Mutating a nanobody against a LytTR-type domain

The target is an HTH LytTR-type domain-containing protein from Lacihabitans soyangensis, and the sequence used here may be just one domain of it. The site lies toward its C-terminus and takes in a strand, two helical segments and nearby loops, including the tail of the chain.

Target sequence: MKHLPRKQHLELLYHAKDIVSHIESEKNYSCFYLKNGKRILMSYTLSTYQGALESSFIRINRSVLINKSEIVQISKNGVLTNKGENFIISRRRISEVLKHLSFNA

The binder is a 117-residue nanobody (VHH), whose starting form cannot be placed on the target with confidence.

Starting sequence: QVQLQESGGGLVEAGGSLRLSCLGSGLISIIFEMGWFRQAPGKEREFVASILLESGSTNYADSVKGRFTISRDNAKNTVYLQMSSLKPEDTAVYYCAGKLAYVRSVWGQGTQVTVSS

Computed backbone of the complex, before any changes:
């Protein structure tokens, strides 16, 4: 399990909108999936990163934050990404996710 | 691959009514929200109304609440803007838009609405 030094951790968060595709919970940690295919395990919980990245990422279920720019299609059951990945939107979050991505959000 | 075409614009007297239509063609099944925007000469394009296609939930700009109604006919792939109690300040080019993803939108070419005093 690899952890970034504090400087590199903050640098990743600053650039996350450009280089991270999605983030998955892993126990008390979060796994950042980079657009280049690499994965980085980060020290904080998904809820912490949700707050830090709310301008660029949206929580779609208990396990996934997704980069808004990676979404190419949304339905009531999920999101499809640029890479063809399909992620489920939890039922209780569907209304909020659609409102967050709407014209007047 | 998705195209939107507005119609129904024209000249109308103040206090009158007009219904705009937005016809979608192509891969319209990937649109989750439809909206109307308008742009008057010398002004920035502004939001008018929107509808979420799954729930039917609507939203309106304060300047048009109570006067304009957005609706849809899924069988005809058409969204409407019913405009009532029209005012000269409603004069603008009206654009239909479809939201595909957070950063993606498709736009129609616009239809002119002119409200004479």
């Amino acid at each position: 399990m690899k952890h970034l030094p504090r400087k590199q951790h903050l640098e990743l968060l600053y650039h996350a909108k450009d280089i991270v595709s999605h983030i998955e919970s892993e126990k008390n940690y979060s796994c950042f999936y980079l657009k280049n295919g690499k994965r980085i395990l980060m020290s904080y919980t998904l809820s912490t990163y949700q707050g830090a990245l709310e301008s660029s990422f949206i929580r779609i279920n208990r396990s996934v934050l997704i980069n808004k720019s990676e979404i190419v299609q949304i339905s009531k059951n999920g999101v499809l990404t640029n890479k063809g990945e399909n992620f489920i939107i939890s039922r209780r979050r569907i209304s909020e996710v659609l409102k967050h991505l709407s014209f007047n959000a | 691959q998705v195209q939107l075409q507005e119609s129904g614009g024209g000249l109308v007297e103040a206090g009158g009514s007009l219904r705009l239509s937005c016809l979608g063609s192509g891969l319209i099944s990937i649109i989750f929200e439809m909206g109307w925007f308008r742009q008057a000469p010398g002004k920035e394009r502004e939001f008018v109304a929107s509808i979420l296609l799954e729930s039917g939930s609507t939203n309106y700009a304060d300047s048009v609440k109570g006067r304009f109604t957005i609706s849809r006919d899924n069988a005809k792939n058409t969204v409407y803007l019913q405009m009532s109690s029209l005012k000269p300040e409603d004069t603008a080019v009206y654009y239909c838009a479809g939201k595909l993803a957070y950063v993606r939108s498709v736009w129609g070419q616009g239809t002119q609405v002119t409200v004479s005093s």

Residues are numbered sequentially along each chain, without an antibody numbering scheme. Mutations are always in the binder, and each round is built on and compared with the running best. Every structure, and every gain, loss or tie, is a computational estimate with no measurement behind it.

Round 1 combines p.Ala97Gly, p.Tyr102Asn and p.Ser105Thr in CDR3, and predicted affinity falls. The mutations remove a methyl group, trade an aromatic ring for a small amide, and add a branch to a serine. Neither version has a reliable binding position, so contacts cannot explain the loss, and no one mutation can be blamed.

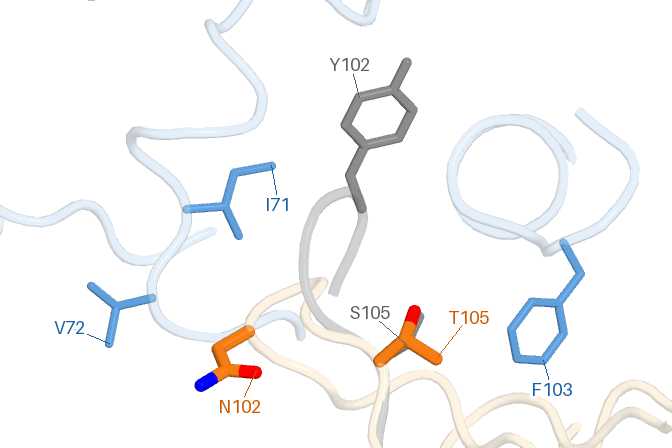
Positions of p.Tyr102Asn and p.Ser105Thr with target Ile71, Val72 and Phe103, the old binder overlaid on the new pose (old side chains gray, new ones orange, target residues blue). Only one of the repeated predictions is pictured each time, with dashes for its possible hydrogen bonds; a bond that most other predictions lack is treated as absent in the text.

Round 2 tries p.Ala101Val, also in CDR3, which is inferior by the score. Valine adds branched, nonpolar bulk, but the binder's placement remains uncertain and there are no dependable contacts to interpret.

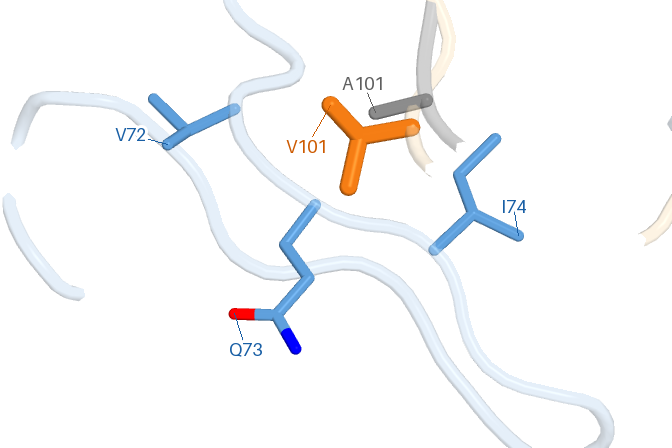
The p.Ala101Val mutation with target Val72, Gln73 and Ile74, the old binder overlaid on the new pose.

In round 3, p.Tyr102Glu is predicted to impair binding. A negative charge replaces the aromatic ring, and the model again fails to settle on a pose, leaving the cause open. The starting design remains the running best.

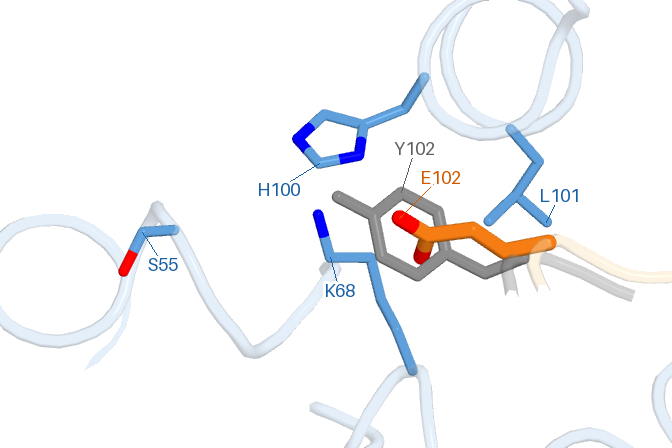
The p.Tyr102Glu mutation with target Lys68, His100 and Leu101.

Round 4 makes p.Ala101Ser, and predicted affinity rises. A credible pose now emerges, in which binder Ser101 hydrogen bonds to the backbone of target Ile71 and rests against Ile71 and Val72. Serine is only one oxygen larger than alanine, so it plausibly offers a polar partner to the backbone beside the target's strand while needing little extra room. This mutation is carried forward.

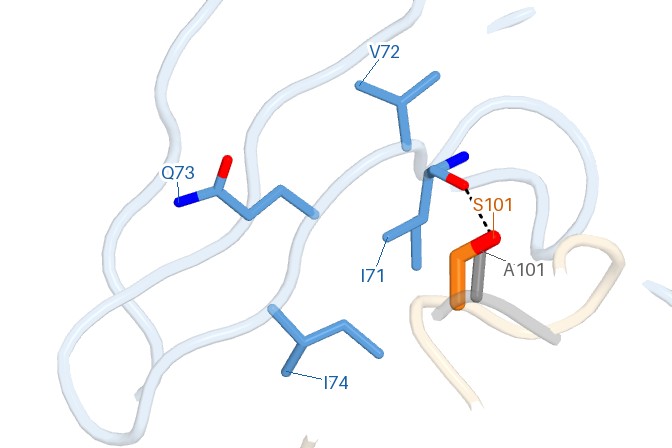
The p.Ala101Ser mutation with target Ile71, Val72, Gln73 and Ile74.

Round 5, p.Ala97Leu, is far inferior by the score. In the running best, this CDR3 alanine sits against Phe103 in the target's tail, and with leucine the pose becomes unreliable. Although leucine is often a good partner for an aromatic ring, its three extra carbons probably take up space that the ring needs.

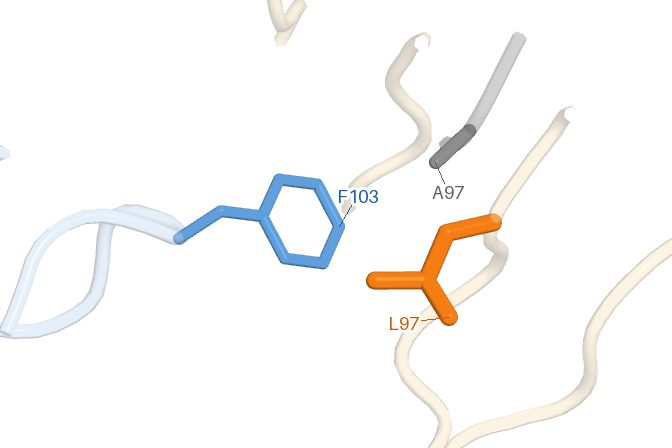
The p.Ala97Leu mutation with target Phe103.

With p.Tyr102Asp in round 6, predicted affinity falls sharply. Binder Tyr102 lies against target Lys68 and Leu101, whereas the aspartate variant has no trustworthy placement. A nearby lysine might seem to invite an acid, but glutamate and aspartate have both lost ground here. The likely inference is that the broad ring, which can cover a leucine and the hydrocarbon stem of a lysine, is worth more than a possible salt bridge.

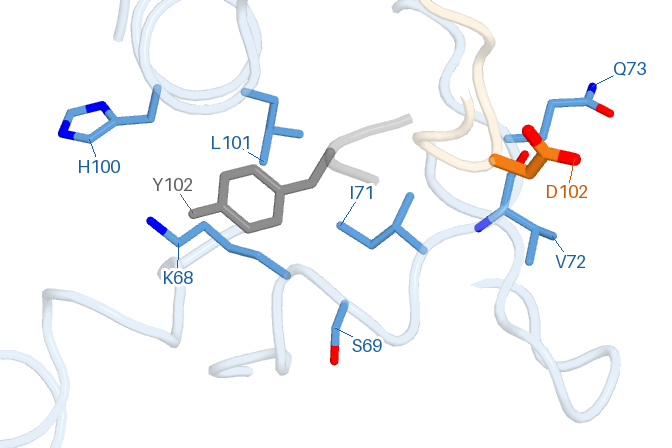
The p.Tyr102Asp variant overlaid on the earlier pose, with target residues including Lys68, His100 and Leu101.

Round 7 tests p.Ser101Thr, which is predicted to impair binding. Threonine keeps the contacts with target Ile71 and Val72 but loses the hydrogen bond to the Ile71 backbone. Its added methyl may keep the hydroxyl from turning the right way, in keeping with the earlier setback for valine, which is similarly branched.

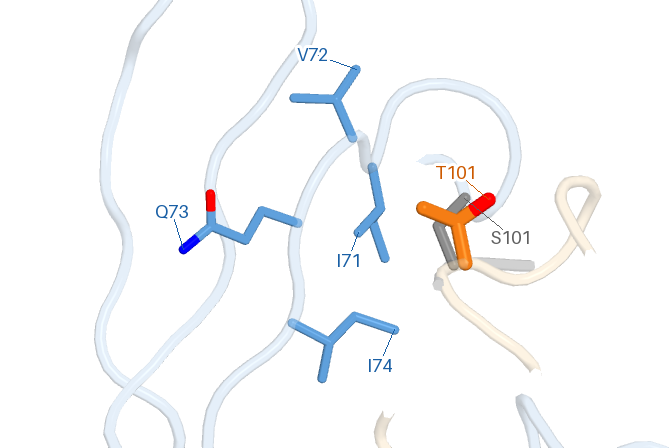
The p.Ser101Thr mutation with target Ile71, Val72, Gln73 and Ile74.

Round 8 brings p.Ser101Tyr, and the result is inferior by the score. Serine's snug contact with target Ile71 and Val72 gives way to an uncertain pose. Tyrosine also has a hydroxyl, but at the far end of a ring, presumably too distant to do the same job.

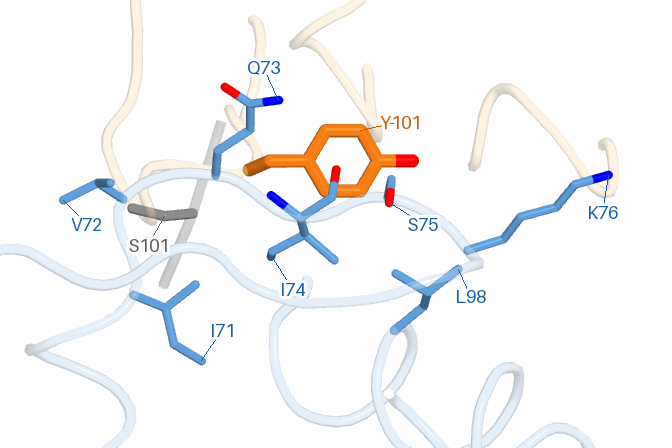
The p.Ser101Tyr variant overlaid on the earlier pose, with target Ile71 through Lys76 and Leu98.

In round 9 the mutation is p.Gly98Ser, and predicted affinity falls. This CDR3 position only grazes target Phe103, both before and after, so the contacts do not explain the loss. Glycine may permit a backbone shape that serine adopts less easily.

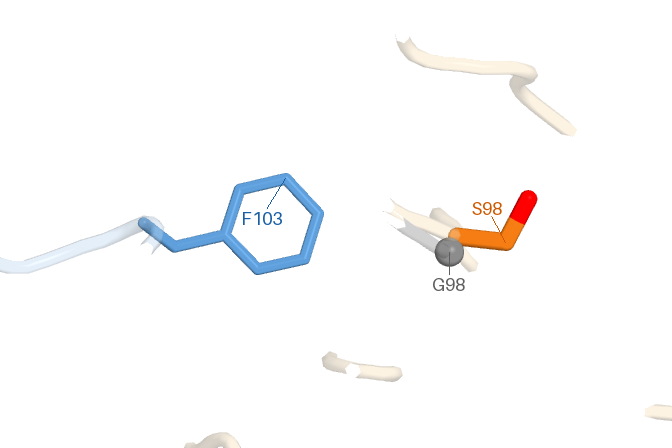
The p.Gly98Ser mutation with target Phe103.

Round 10 joins p.Gly98Asn, p.Ser101Ile and p.Tyr102Asn, a combination predicted to impair binding severely. It alters the glycine beside target Phe103, the serine bonded to target Ile71, and the tyrosine covering target Lys68 and Leu101. No convincing pose survives. Each position has already proved sensitive, but their shares of this loss cannot be separated.

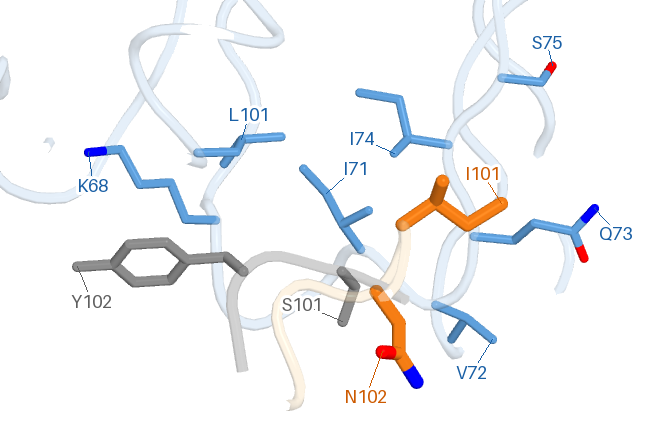
The p.Ser101Ile and p.Tyr102Asn mutations with target residues including Lys68, Ile71, Val72 and Leu101.

For round 11, p.Ser101Lys, predicted affinity drops steeply. The binder can no longer be placed reliably. A long, charged side chain seems a poor match for the close approach that serine makes to target Ile71 and Val72.

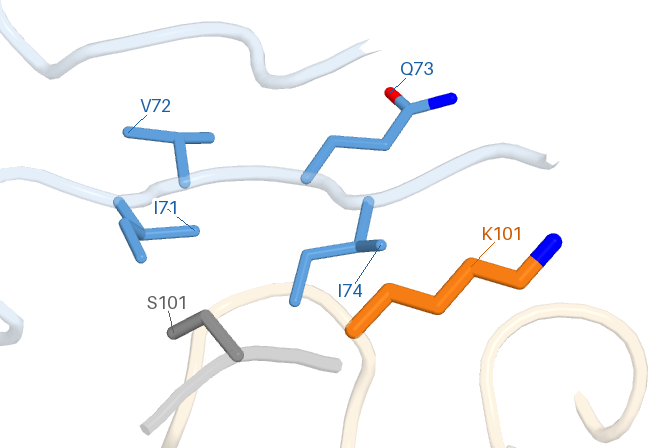
The p.Ser101Lys mutation with target Ile71, Val72, Gln73 and Ile74.

Round 12 makes p.Phe32Tyr, p.Ser101Gly and p.Tyr102Arg together and is far inferior by the score. Binder Phe32, in CDR1, normally nestles among target Ile74, Leu98, Leu101 and Ser102, a mostly nonpolar patch where an added hydroxyl could be costly. Glycine also removes the serine's hydrogen-bonding group, and arginine brings a positive charge near target Lys68. Any of these could contribute, and the variant's pose is too doubtful to tell which does.

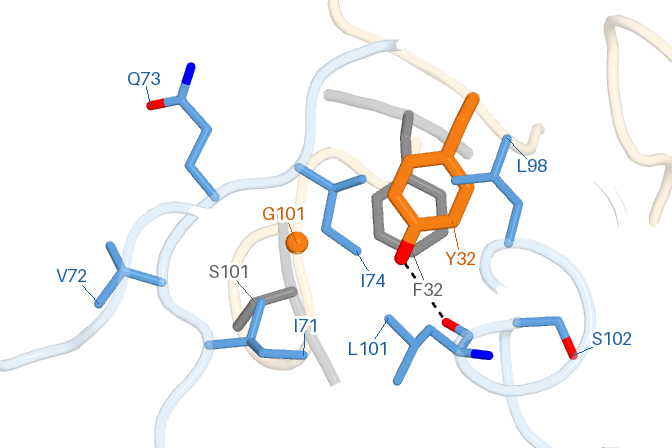
The p.Phe32Tyr and p.Ser101Gly mutations with target residues including Ile71, Ile74, Leu98 and Leu101.

In round 13, p.Gly35Tyr is predicted to impair binding greatly. The CDR1 glycine makes only slight contact with target Phe103, and with tyrosine the model loses confidence in the pose. As at binder position 97, the small residue may be valuable for the room it leaves for the target's ring.

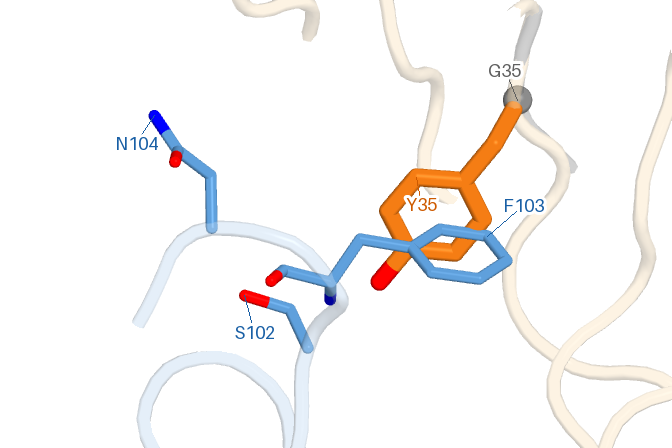
The p.Gly35Tyr variant overlaid on the earlier pose, with target Ser102, Phe103 and Asn104.

Round 14 tries p.Ser101Trp, and predicted affinity falls a long way. The well-defined fit against target Ile71 and Val72 is lost along with the pose. Tryptophan is probably too bulky, although size cannot be the whole story, since the smaller lysine costs more than tyrosine does. The round 4 design is still the running best.

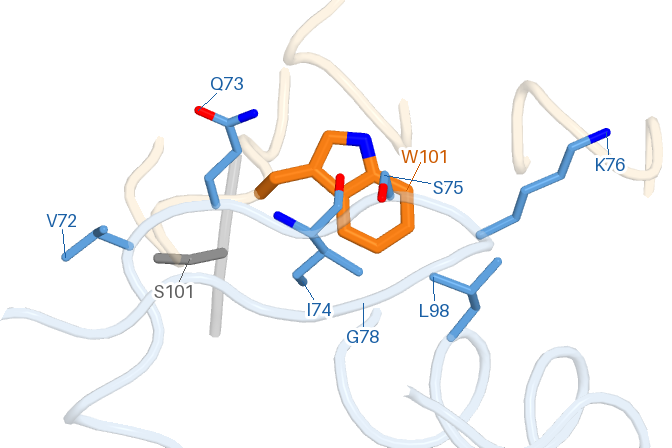
The p.Ser101Trp variant overlaid on the earlier pose, with target residues including Val72, Ile74, Lys76 and Leu98.

Round 15 moves to CDR2 with p.Asn59Thr, which is about level by the score. Asparagine just brushes target Asn104, and threonine sits more fully against it. Closer contact with this polar tail residue brings no evident benefit, so the mutation is not kept.

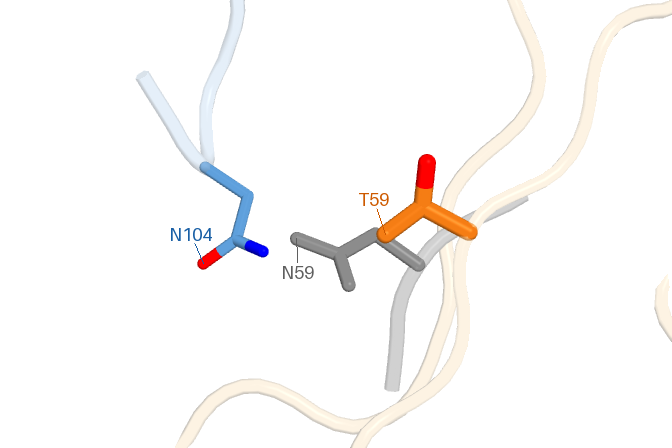
The p.Asn59Thr mutation with target Asn104.

In round 16, p.Glu33Ala in CDR1 is predicted to improve binding. The glutamate lies against target Ser102 and Phe103 and hydrogen bonds to the Phe103 backbone, while alanine only skims the two. Elsewhere, binder Phe47 gains contact with target Phe103 and Ala105, and binder Ser50 also meets Phe103. Binder Ile30 loses touch with target Gln73, and binder Ser101 loses its hydrogen bond to target Ile71.

A reasonable reading is that removing a charged side chain lets the target's ring settle against the nanobody's framework, and that this outweighs the lost hydrogen bonds. It also shows that the serine's bond is not indispensable. This design becomes the running best.

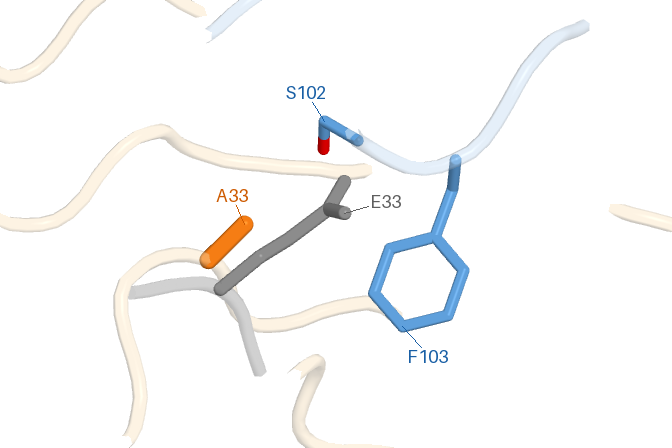
The p.Glu33Ala mutation with target Ser102 and Phe103.

Round 17 combines p.Leu52Ile and p.Glu54Ser in CDR2 with p.Val103Leu in CDR3, and it is superior by the score. Binder Ile52 keeps leucine's contacts with target Leu98 and Lys99, and binder Leu103 keeps valine's contact with target Ser69. Where the glutamate rested on target Lys76, Ser54 only lightly meets Lys76 and Leu98. Binder Phe47 no longer reaches target Ala105. These contacts do not clearly account for the gain, and no single mutation can take the credit. All three are carried forward.

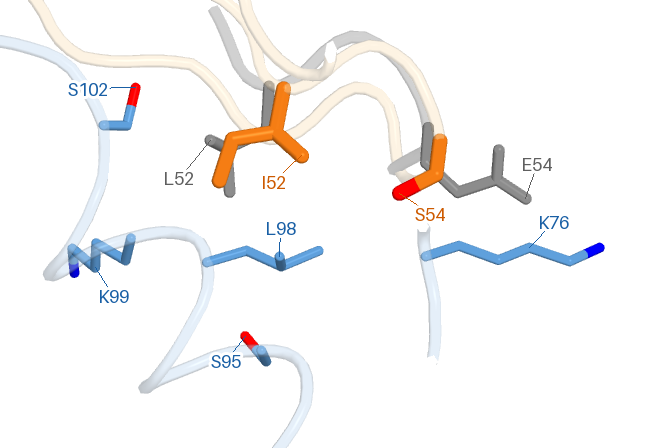
The p.Leu52Ile and p.Glu54Ser mutations with target residues including Lys76, Leu98 and Lys99.

Round 18 tests p.Ser54Tyr, and predicted affinity is essentially unchanged. In place of serine's light contacts, tyrosine hydrogen bonds to the backbone of target Ile74 and lies along Ser75 and Lys76. The cost of immobilizing a large side chain and stripping water from it may offset those additions. Serine stays.

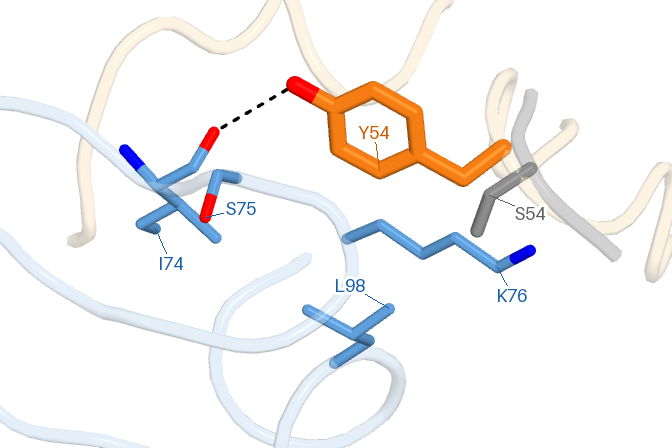
The p.Ser54Tyr mutation with target Ile74, Ser75, Lys76 and Leu98.

The best design overall is the one from round 17, carrying p.Glu33Ala, p.Leu52Ile, p.Glu54Ser, p.Ala101Ser and p.Val103Leu. It is far superior to the start by the score, though its modelled interface is only moderately confident.

Final sequence: QVQLQESGGGLVEAGGSLRLSCLGSGLISIIFAMGWFRQAPGKEREFVASIILSSGSTNYADSVKGRFTISRDNAKNTVYLQMSSLKPEDTAVYYCAGKLSYLRSVWGQGTQVTVSS

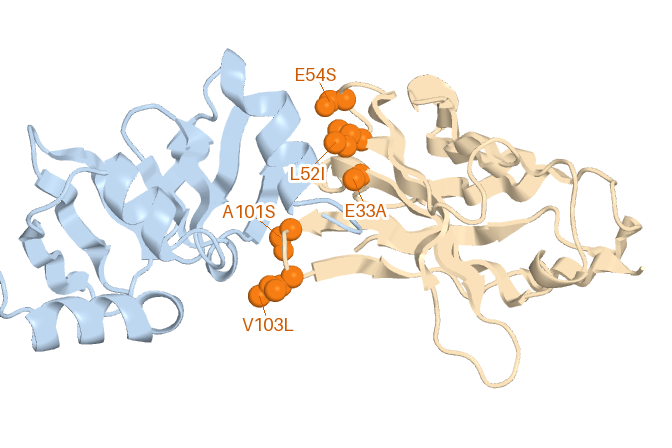
The whole final complex, with the target pale blue, the binder pale orange and the side chains that differ from the start as orange spheres.

The predictions favor a binder that makes room for target Phe103. That ring meets binder Phe37 and Phe47 in the framework, along with Ser50, Ala97 and Lys99. Nearby positions do best small, with alanine at 33 and 97 and glycine at 35 and 98.

Along the target's helices, the models favor aromatic and nonpolar surface. Binder Phe32 covers target Ile74, Leu101 and Ser102, binder Ile52 meets target Leu98 and Lys99, binder Tyr102 spans target Lys68 and Leu101, and binder Leu103 rests on target Ser69. Of these, only position 102 was varied alone, and tyrosine beats both acids there. At the target's strand, binder position 101 does best as a small, unbranched, polar serine, while binder Arg104, never mutated, hydrogen bonds to the backbone of target Val72.

What the predictions argue against is bulk or charge crowding target Phe103, an acid at binder position 102, and branched or long side chains at binder position 101. Extra contacts from binder positions 54 and 59 are tolerated but bring no predicted gain.